Q: What chemical problem does this site pose?

A: The target, a KH domain-containing protein from Halobacteria, is rich in aspartate and glutamate. A binder must fit across helix, loop and strand while compensating for any charged groups it takes away from water. All structures and outcomes discussed here are computed, not measured.

Q: The target's sequence is: MTKEPIEVLDDLANQVADEFEAYRQPDEFKDVSLVIENSDEERPTLIVHVDREDAESLADRIEEFLREHGARTERERHSATDVRVLATVD

The starting binder, a nanobody, is: QVQLQESGGGLVQAGGSLRLSCAASGSISGPFLLGWYRQAPGKEREFVAAISTRGRTKYADSVKGRFTISRDNAKNTVYLQMNSLKPEDTAVYYCAVLLYSEDEYDYWGQGTQVTVSS

The predicted pose of the binder on its target:
């Protein structure tokens, strides 16, 4: 039975968190965060939000990881330190 | 809501061992990290060890080779096996759930005291 896109993205979110998590103090600002947007009119999309000084280089690594695991990625840049990686799957 | 209950702290002589437990109740959705942090008097709270939902582990350099984090998914419980304890390991140890979702607040236990005498 083929997994639904939302289920695949949930697995990917856990893998990104596992691969790229840095331990942080609890309640500190989340400089890497994840959300899955799932609307009726769009493909489900995993959004990895990177908000830290080395955002572009970390986003490079996150996109490479996601593509290696079967996702298509796009990047939205708000600044040199505020980047979002958007991932979808078929 | 998630509730965390720690146990296993106490007084031990240097070179000894302790095993801490943290039972989590409630529901957690999305990616998260289960971890142990510690705070000695007059110091900032510091990371000790963490385990992800997929079972990957990370340790602070000061505890590598002496401490082992593990989890029991059926019981929703995380453990910290502490061997070769040193006086500098003396601290209050906290269990925590760190969430990576933007909209979720992290959860803390109340802490358990570990005292290592020389």
């Amino acid at each position: 039975m083929t997994k639904e896109p939302i289920e695949v993205l949930d697995d990917l979110a856990n893998q990104v968190a596992d691969e790229f998590e840095a331990y942080r103090q609890p309640d500190e600002f989340k400089d890497v965060s994840l959300v899955i947007e799932n609307s009726d009119e769009e493909r489900p999309t995993l959004i990895v939000h990177v908000d830290r000084e080395d955002a572009e280089s970390l986003a490079d690594r996150i996109e490479e990881f996601l593509r290696e695991h079967g996702a298509r990625t796009e990047r939205e840049r708000h600044s040199a330190t505020d980047v979002r990686v958007l991932a979808t799957v078929d | 809501q998630v509730q965390l209950q720690e146990s296993g702290g106490g007084l031990v002589q240097a070179g000894g061992s302790l095993r801490l437990s943290c039972a989590a109740s409630g529901s957690i959705s999305g990616p998260f990290l289960l971890g142990w942090y510690r705070q000695a008097p007059g110091k900032e709270r510091e990371f000790v060890a963490a385990i992800s939902t997929r079972g990957r582990t990370k340790y602070a350099d000061s505890v590598k080779g002496r401490f082992t984090i593990s989890r029991d998914n059926a019981k929703n419980t995380v453990y910290l096996q502490m061997n070769s304890l040193k006086p500098e390991d003396t601290a209050v140890y906290y269990c925590a759930v760190l969430l990576y979702s933007e909209d979720e607040y992290d959860y803390w236990g109340q802490g358990t005291q570990v005292t290592v005498s020389s």

Both are numbered sequentially, with no antibody numbering scheme. Where does the nanobody sit?

A: It has no reliably predicted placement at the outset. Each trial edits the binder and is compared with the running best, initially this starting design.

Q: Could S101P with E104Y, both in CDR3, boost binding to the target?

A: No, the pair is predicted to reduce it. Proline restricts the backbone and tyrosine replaces an acid, but neither design docks convincingly, so contacts cannot explain the decline.

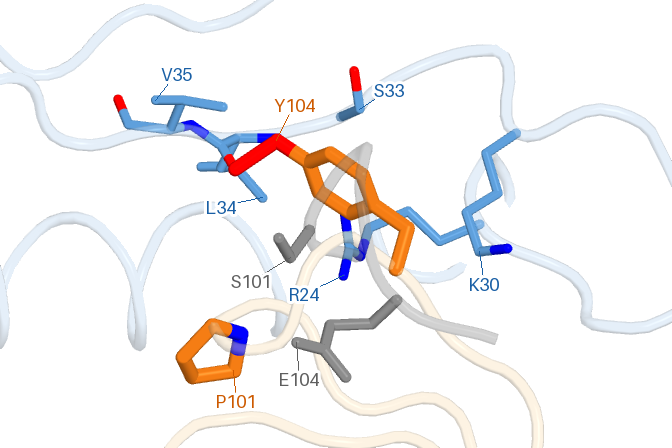
S101P and E104Y near target R24, K30 and L34, with old side chains gray, new ones orange and target residues blue. Here and below, any dashes link polar atoms that lie close in one sampled model; some don't hold up in repeat predictions, and the text doesn't count them.

Q: Is predicted binding lower or higher after T53I in CDR2 and Y105L in CDR3?

A: Lower. Both positions trade a hydroxyl-bearing side chain for a purely hydrocarbon one. The binder's placement remains uncertain, leaving no contact to blame.

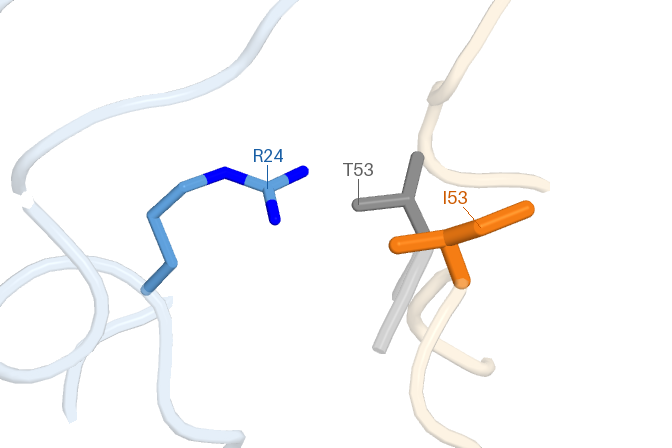
T53I and target R24, with the old binder laid onto the new pose.

Q: What do G30R in CDR1 and E102P and Y105S in CDR3 do to affinity?

A: They lower it in the prediction. Adding a positive charge and removing a negative one might seem to suit an acidic target, yet no dependable pose emerges.

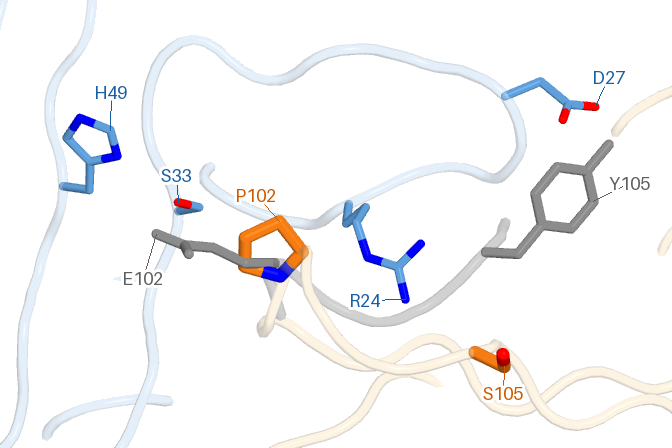
E102P and Y105S with target R24, D27, S33 and H49.

Q: Summarise the binding consequence of S52R in CDR2 with L99I in CDR3.

A: Reduced binding is expected. A long cation replaces a small serine, and the branch at position 99 moves nearer the backbone. With no trustworthy pose on either side, the cause is unclear.

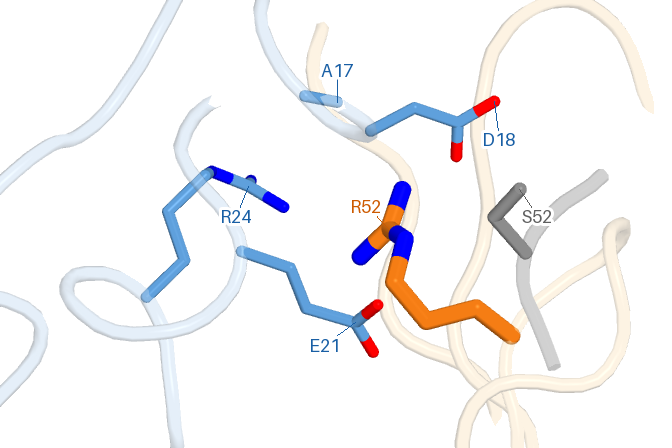
S52R with target A17, D18, E21 and R24.

Q: Could D106T alone, in CDR3, strengthen binding?

A: No, the model expects it to weaken. Removing this acid does not help even against an acidic target, though there are no reliable contacts to say why. The starting design is still the running best.

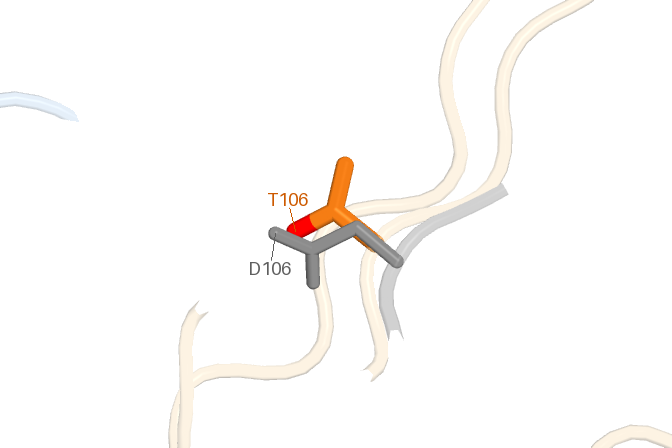
D106T, with the old binder laid onto the new pose and no target residue near enough to draw.

Q: Does predicted binding fall or rise after R56K in CDR2 and L99T in CDR3?

A: It rises, and a credible pose appears. Binder K56 lies against the target's helical D18 and hydrogen bonds to its backbone. Binder T99 uses its backbone to bond with target loop residues R24 and K30, and also reaches K30 with its hydroxyl, which leucine lacks. That polar fit may help anchor CDR3, but the credit belongs to the pair. Both edits enter the running best.

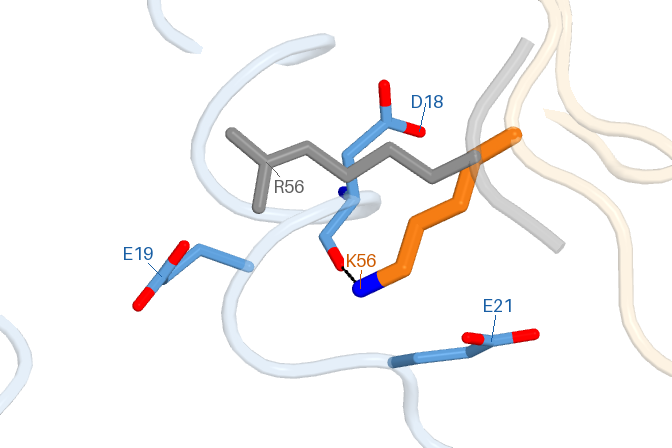
R56K with target D18, E19 and E21.

Q: What do the CDR3 edits L98Y and S101T do to affinity?

A: They lower the computed affinity. In the running best, binder L98 rests against target R24 and P26, and the backbone of binder S101 bonds to target K30. The variant has no secure pose. A larger ring or an added branch might disturb this fit.

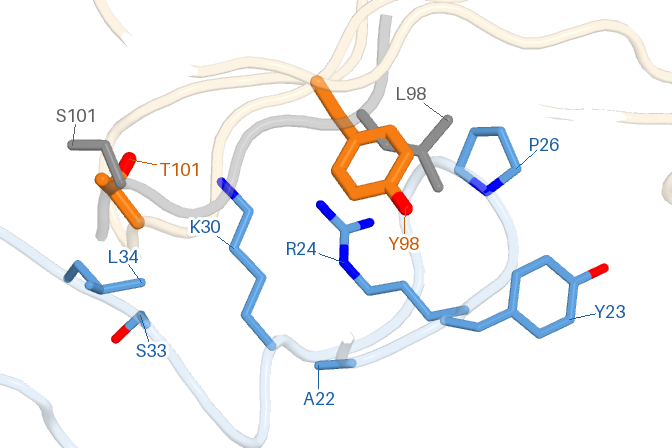
L98Y and S101T near target R24, P26 and K30, with the variant laid onto the earlier pose.

Q: Summarise the effect on binding of L98I with D106P, also in CDR3.

A: Predicted binding is greatly reduced, and the pose becomes unreliable. Binder D106 forms a salt bridge with target R24, touches P26 and hydrogen bonds to the backbone of D27, despite that residue's like charge. Proline cannot supply the salt bridge, and isoleucine reshapes the side chain that meets R24 and P26. Either could contribute.

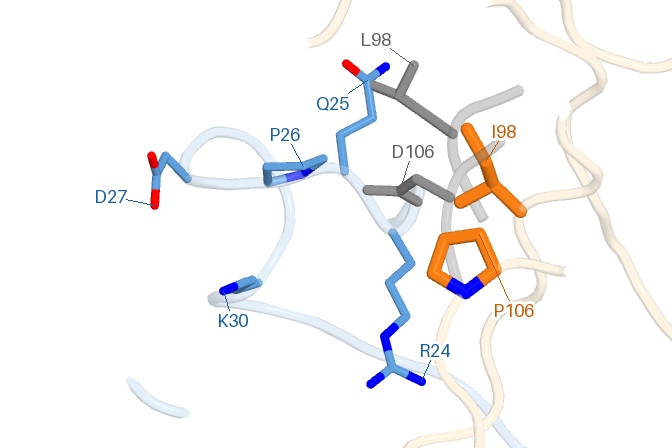
D106P and L98I with target R24, P26, D27 and K30.

Q: Could S101G by itself improve binding?

A: No, it is predicted to reduce binding sharply. Binder S101 bonds to target K30 through its backbone, which glycine retains, yet the variant no longer docks with confidence. Glycine's extra flexibility may let CDR3 stray from the shape that presents this bond.

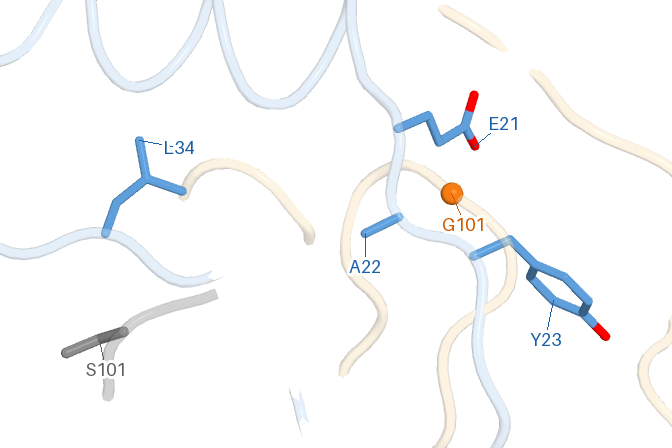
S101G near target E21, Y23 and L34, with the variant laid onto the earlier pose.

Q: Is modelled binding lower or higher after L98Y with D106A?

A: Much lower, with no convincing placement. Alanine cannot pair with target R24 as aspartate does, and tyrosine adds bulk where leucine meets target R24 and P26. Both edits affect the same patch, so their effects cannot be separated.

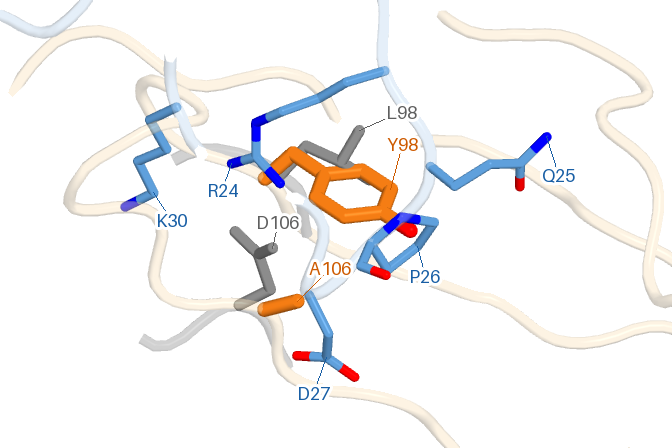
D106A and L98Y near target R24, P26 and D27, with the variant laid onto the earlier pose.

Q: What do E102Q, E104D and D106P in CDR3 do to affinity?

A: They lower it steeply in the prediction, and the pose is lost. Beforehand, binder E102 hydrogen bonds to H49 on a target strand, the E104 backbone bonds to target K30, and D106 pairs with target R24. Neutralising one acid, shortening another and replacing the third with proline plausibly unsettles this polar network.

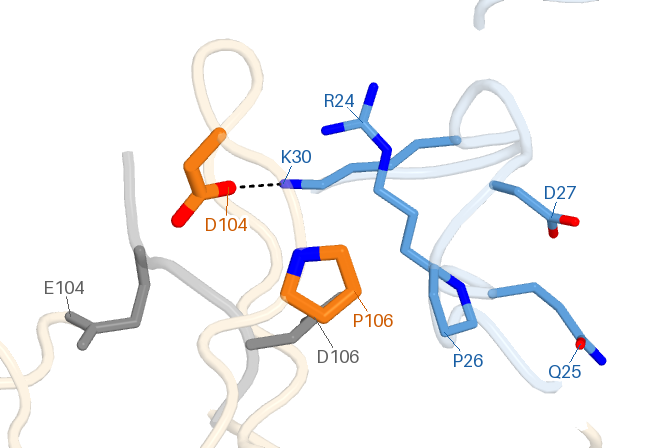
D106P and E104D with target R24, P26, D27 and K30.

Q: Summarise the binding consequence of T53R in CDR2.

A: Enhanced binding is predicted. The threonine hydrogen bonds to N14 on the target helix. Arginine instead lies along N14 and reaches target D10 to form a salt bridge. As this edit comes alone, the gain is its own, probably because it has both the length and the charge to meet that acid. R53 joins the running best.

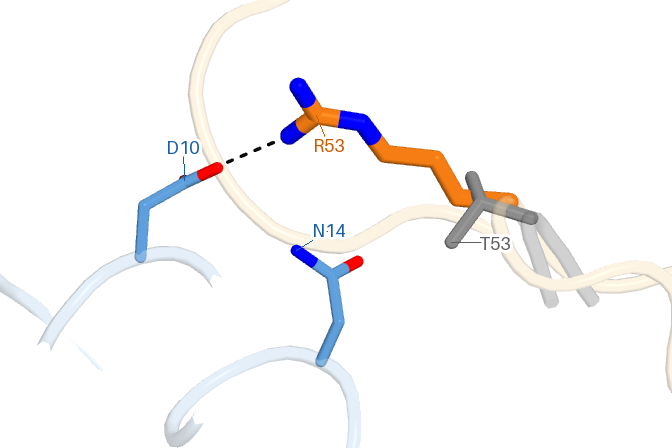
T53R with target D10 and N14.

Q: Could A96Y with Y100F, in CDR3, boost binding?

A: Yes, the prediction is that they do. Binder A96 has no consistent contact, whereas Y96 packs against target P26, and aromatic rings often suit proline. Binder F100 keeps the tyrosine's contacts with target A17, E21 and L34, including a hydrogen bond between its backbone and that of L34.

There are losses too: binder Y37 gives up its bond to the target R24 backbone, binder F47 leaves target Y23, and binder E102 stops packing against target S33. The new proline contact may outweigh these, though neither edit is tested alone. Both are carried forward.

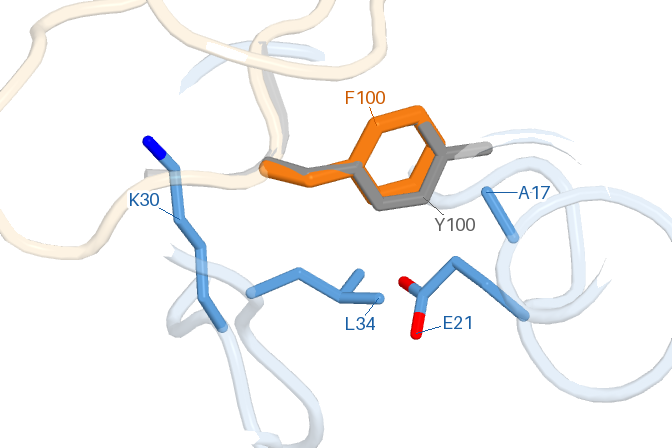
Y100F with target A17, E21, K30 and L34.

Q: Is predicted binding lower or higher after K56R in CDR2 and E102S in CDR3?

A: Far lower, and the placement turns uncertain. Binder K56 engages target D18, while binder E102 hydrogen bonds to target S33 and H49 and rests against H49. Serine may be too short to span that gap, or arginine may fit D18 less well than lysine.

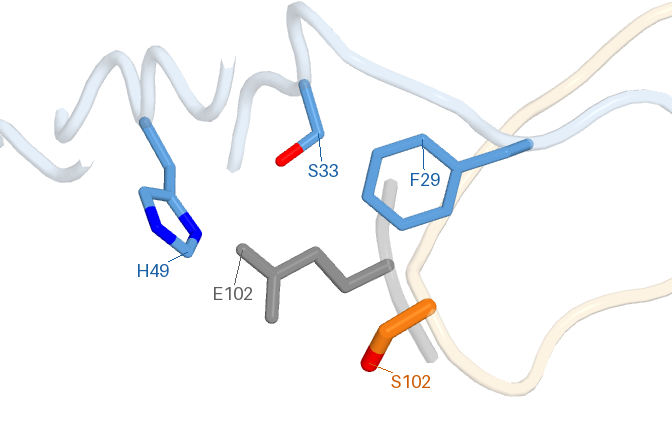
E102S near target F29, S33 and H49, with the variant laid onto the earlier pose.

Q: What does F100Y with E102S do to affinity?

A: It lowers the expected affinity markedly, again without a firm pose. Tyrosine at binder position 100 has already made the same contacts as phenylalanine in an earlier running best. Suspicion therefore falls on the loss of E102's reach to target S33 and H49, shared with the previous trial, although that remains an inference.

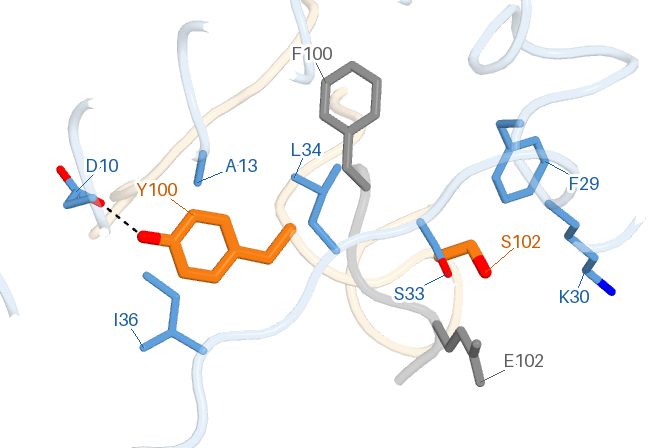
F100Y and E102S with target F29, K30, S33 and L34.

Q: Summarise the binding consequence of L33I in CDR1 with S101N and Y105D in CDR3.

A: Binding is predicted to improve. Binder L33 packs against target Y23, whereas I33 only grazes target E21. Binder N101 preserves the backbone bond to target K30, and position 105 has no lasting contact as either residue. These contacts do not account for the gain. All three edits enter the running best.

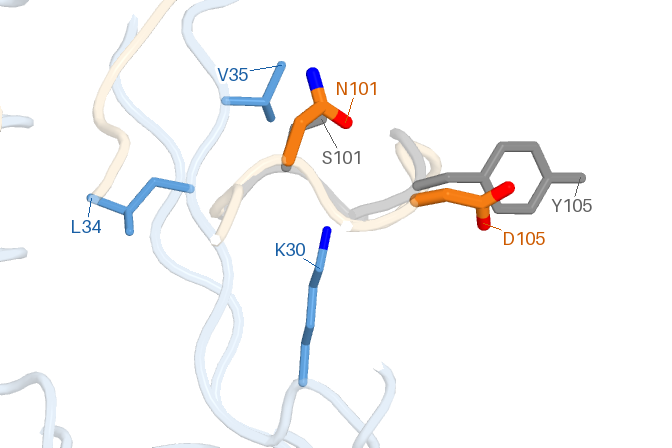
S101N and Y105D with target K30, L34 and V35.

Q: Which design is best overall?

A: That last one, carrying L33I, T53R, R56K, A96Y, L99T, Y100F, S101N and Y105D. It is predicted to bind far better than the start, with moderate confidence in its interface.

Its sequence is: QVQLQESGGGLVQAGGSLRLSCAASGSISGPFILGWYRQAPGKEREFVAAISRRGKTKYADSVKGRFTISRDNAKNTVYLQMNSLKPEDTAVYYCYVLTFNEDEDDYWGQGTQVTVSS

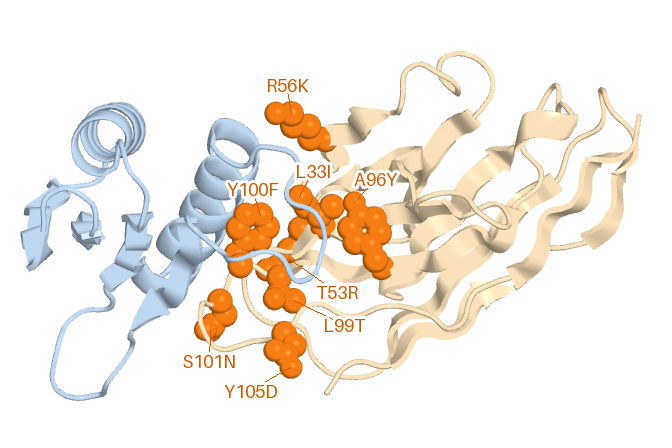
The whole final complex, with the target pale blue, the binder pale orange and side chains that differ from the start as orange spheres.

Q: What does this target want from a binder?

A: The predictions favor charges placed to meet particular partners. Along the target helix, that means long positive side chains in CDR2: R53 for target D10, and R54 and K56 for target D18. Binder S52 also hydrogen bonds to D18, and binder P31 rests on target A13, N14 and A17.

At the target loop and strands, they favor acids in CDR3, with D106 facing target R24 and E102 reaching target H49. They also favor a small hydroxyl-bearing residue at binder position 99 and a loop shape that offers the backbones of positions 99, 101 and 104 to target K30. Nonpolar packing completes the fit: binder Y37, Y96 and W108 gather around target P26, binder L98 meets target R24, and an aromatic ring at position 100 covers target A17, E21 and L34.

The predictions argue against glycine at binder position 101 and against replacing D106. Changing L98 or E102 also looks risky, though those edits always come with others. Above all, they give no support to stripping acids from the binder simply because the target is acidic.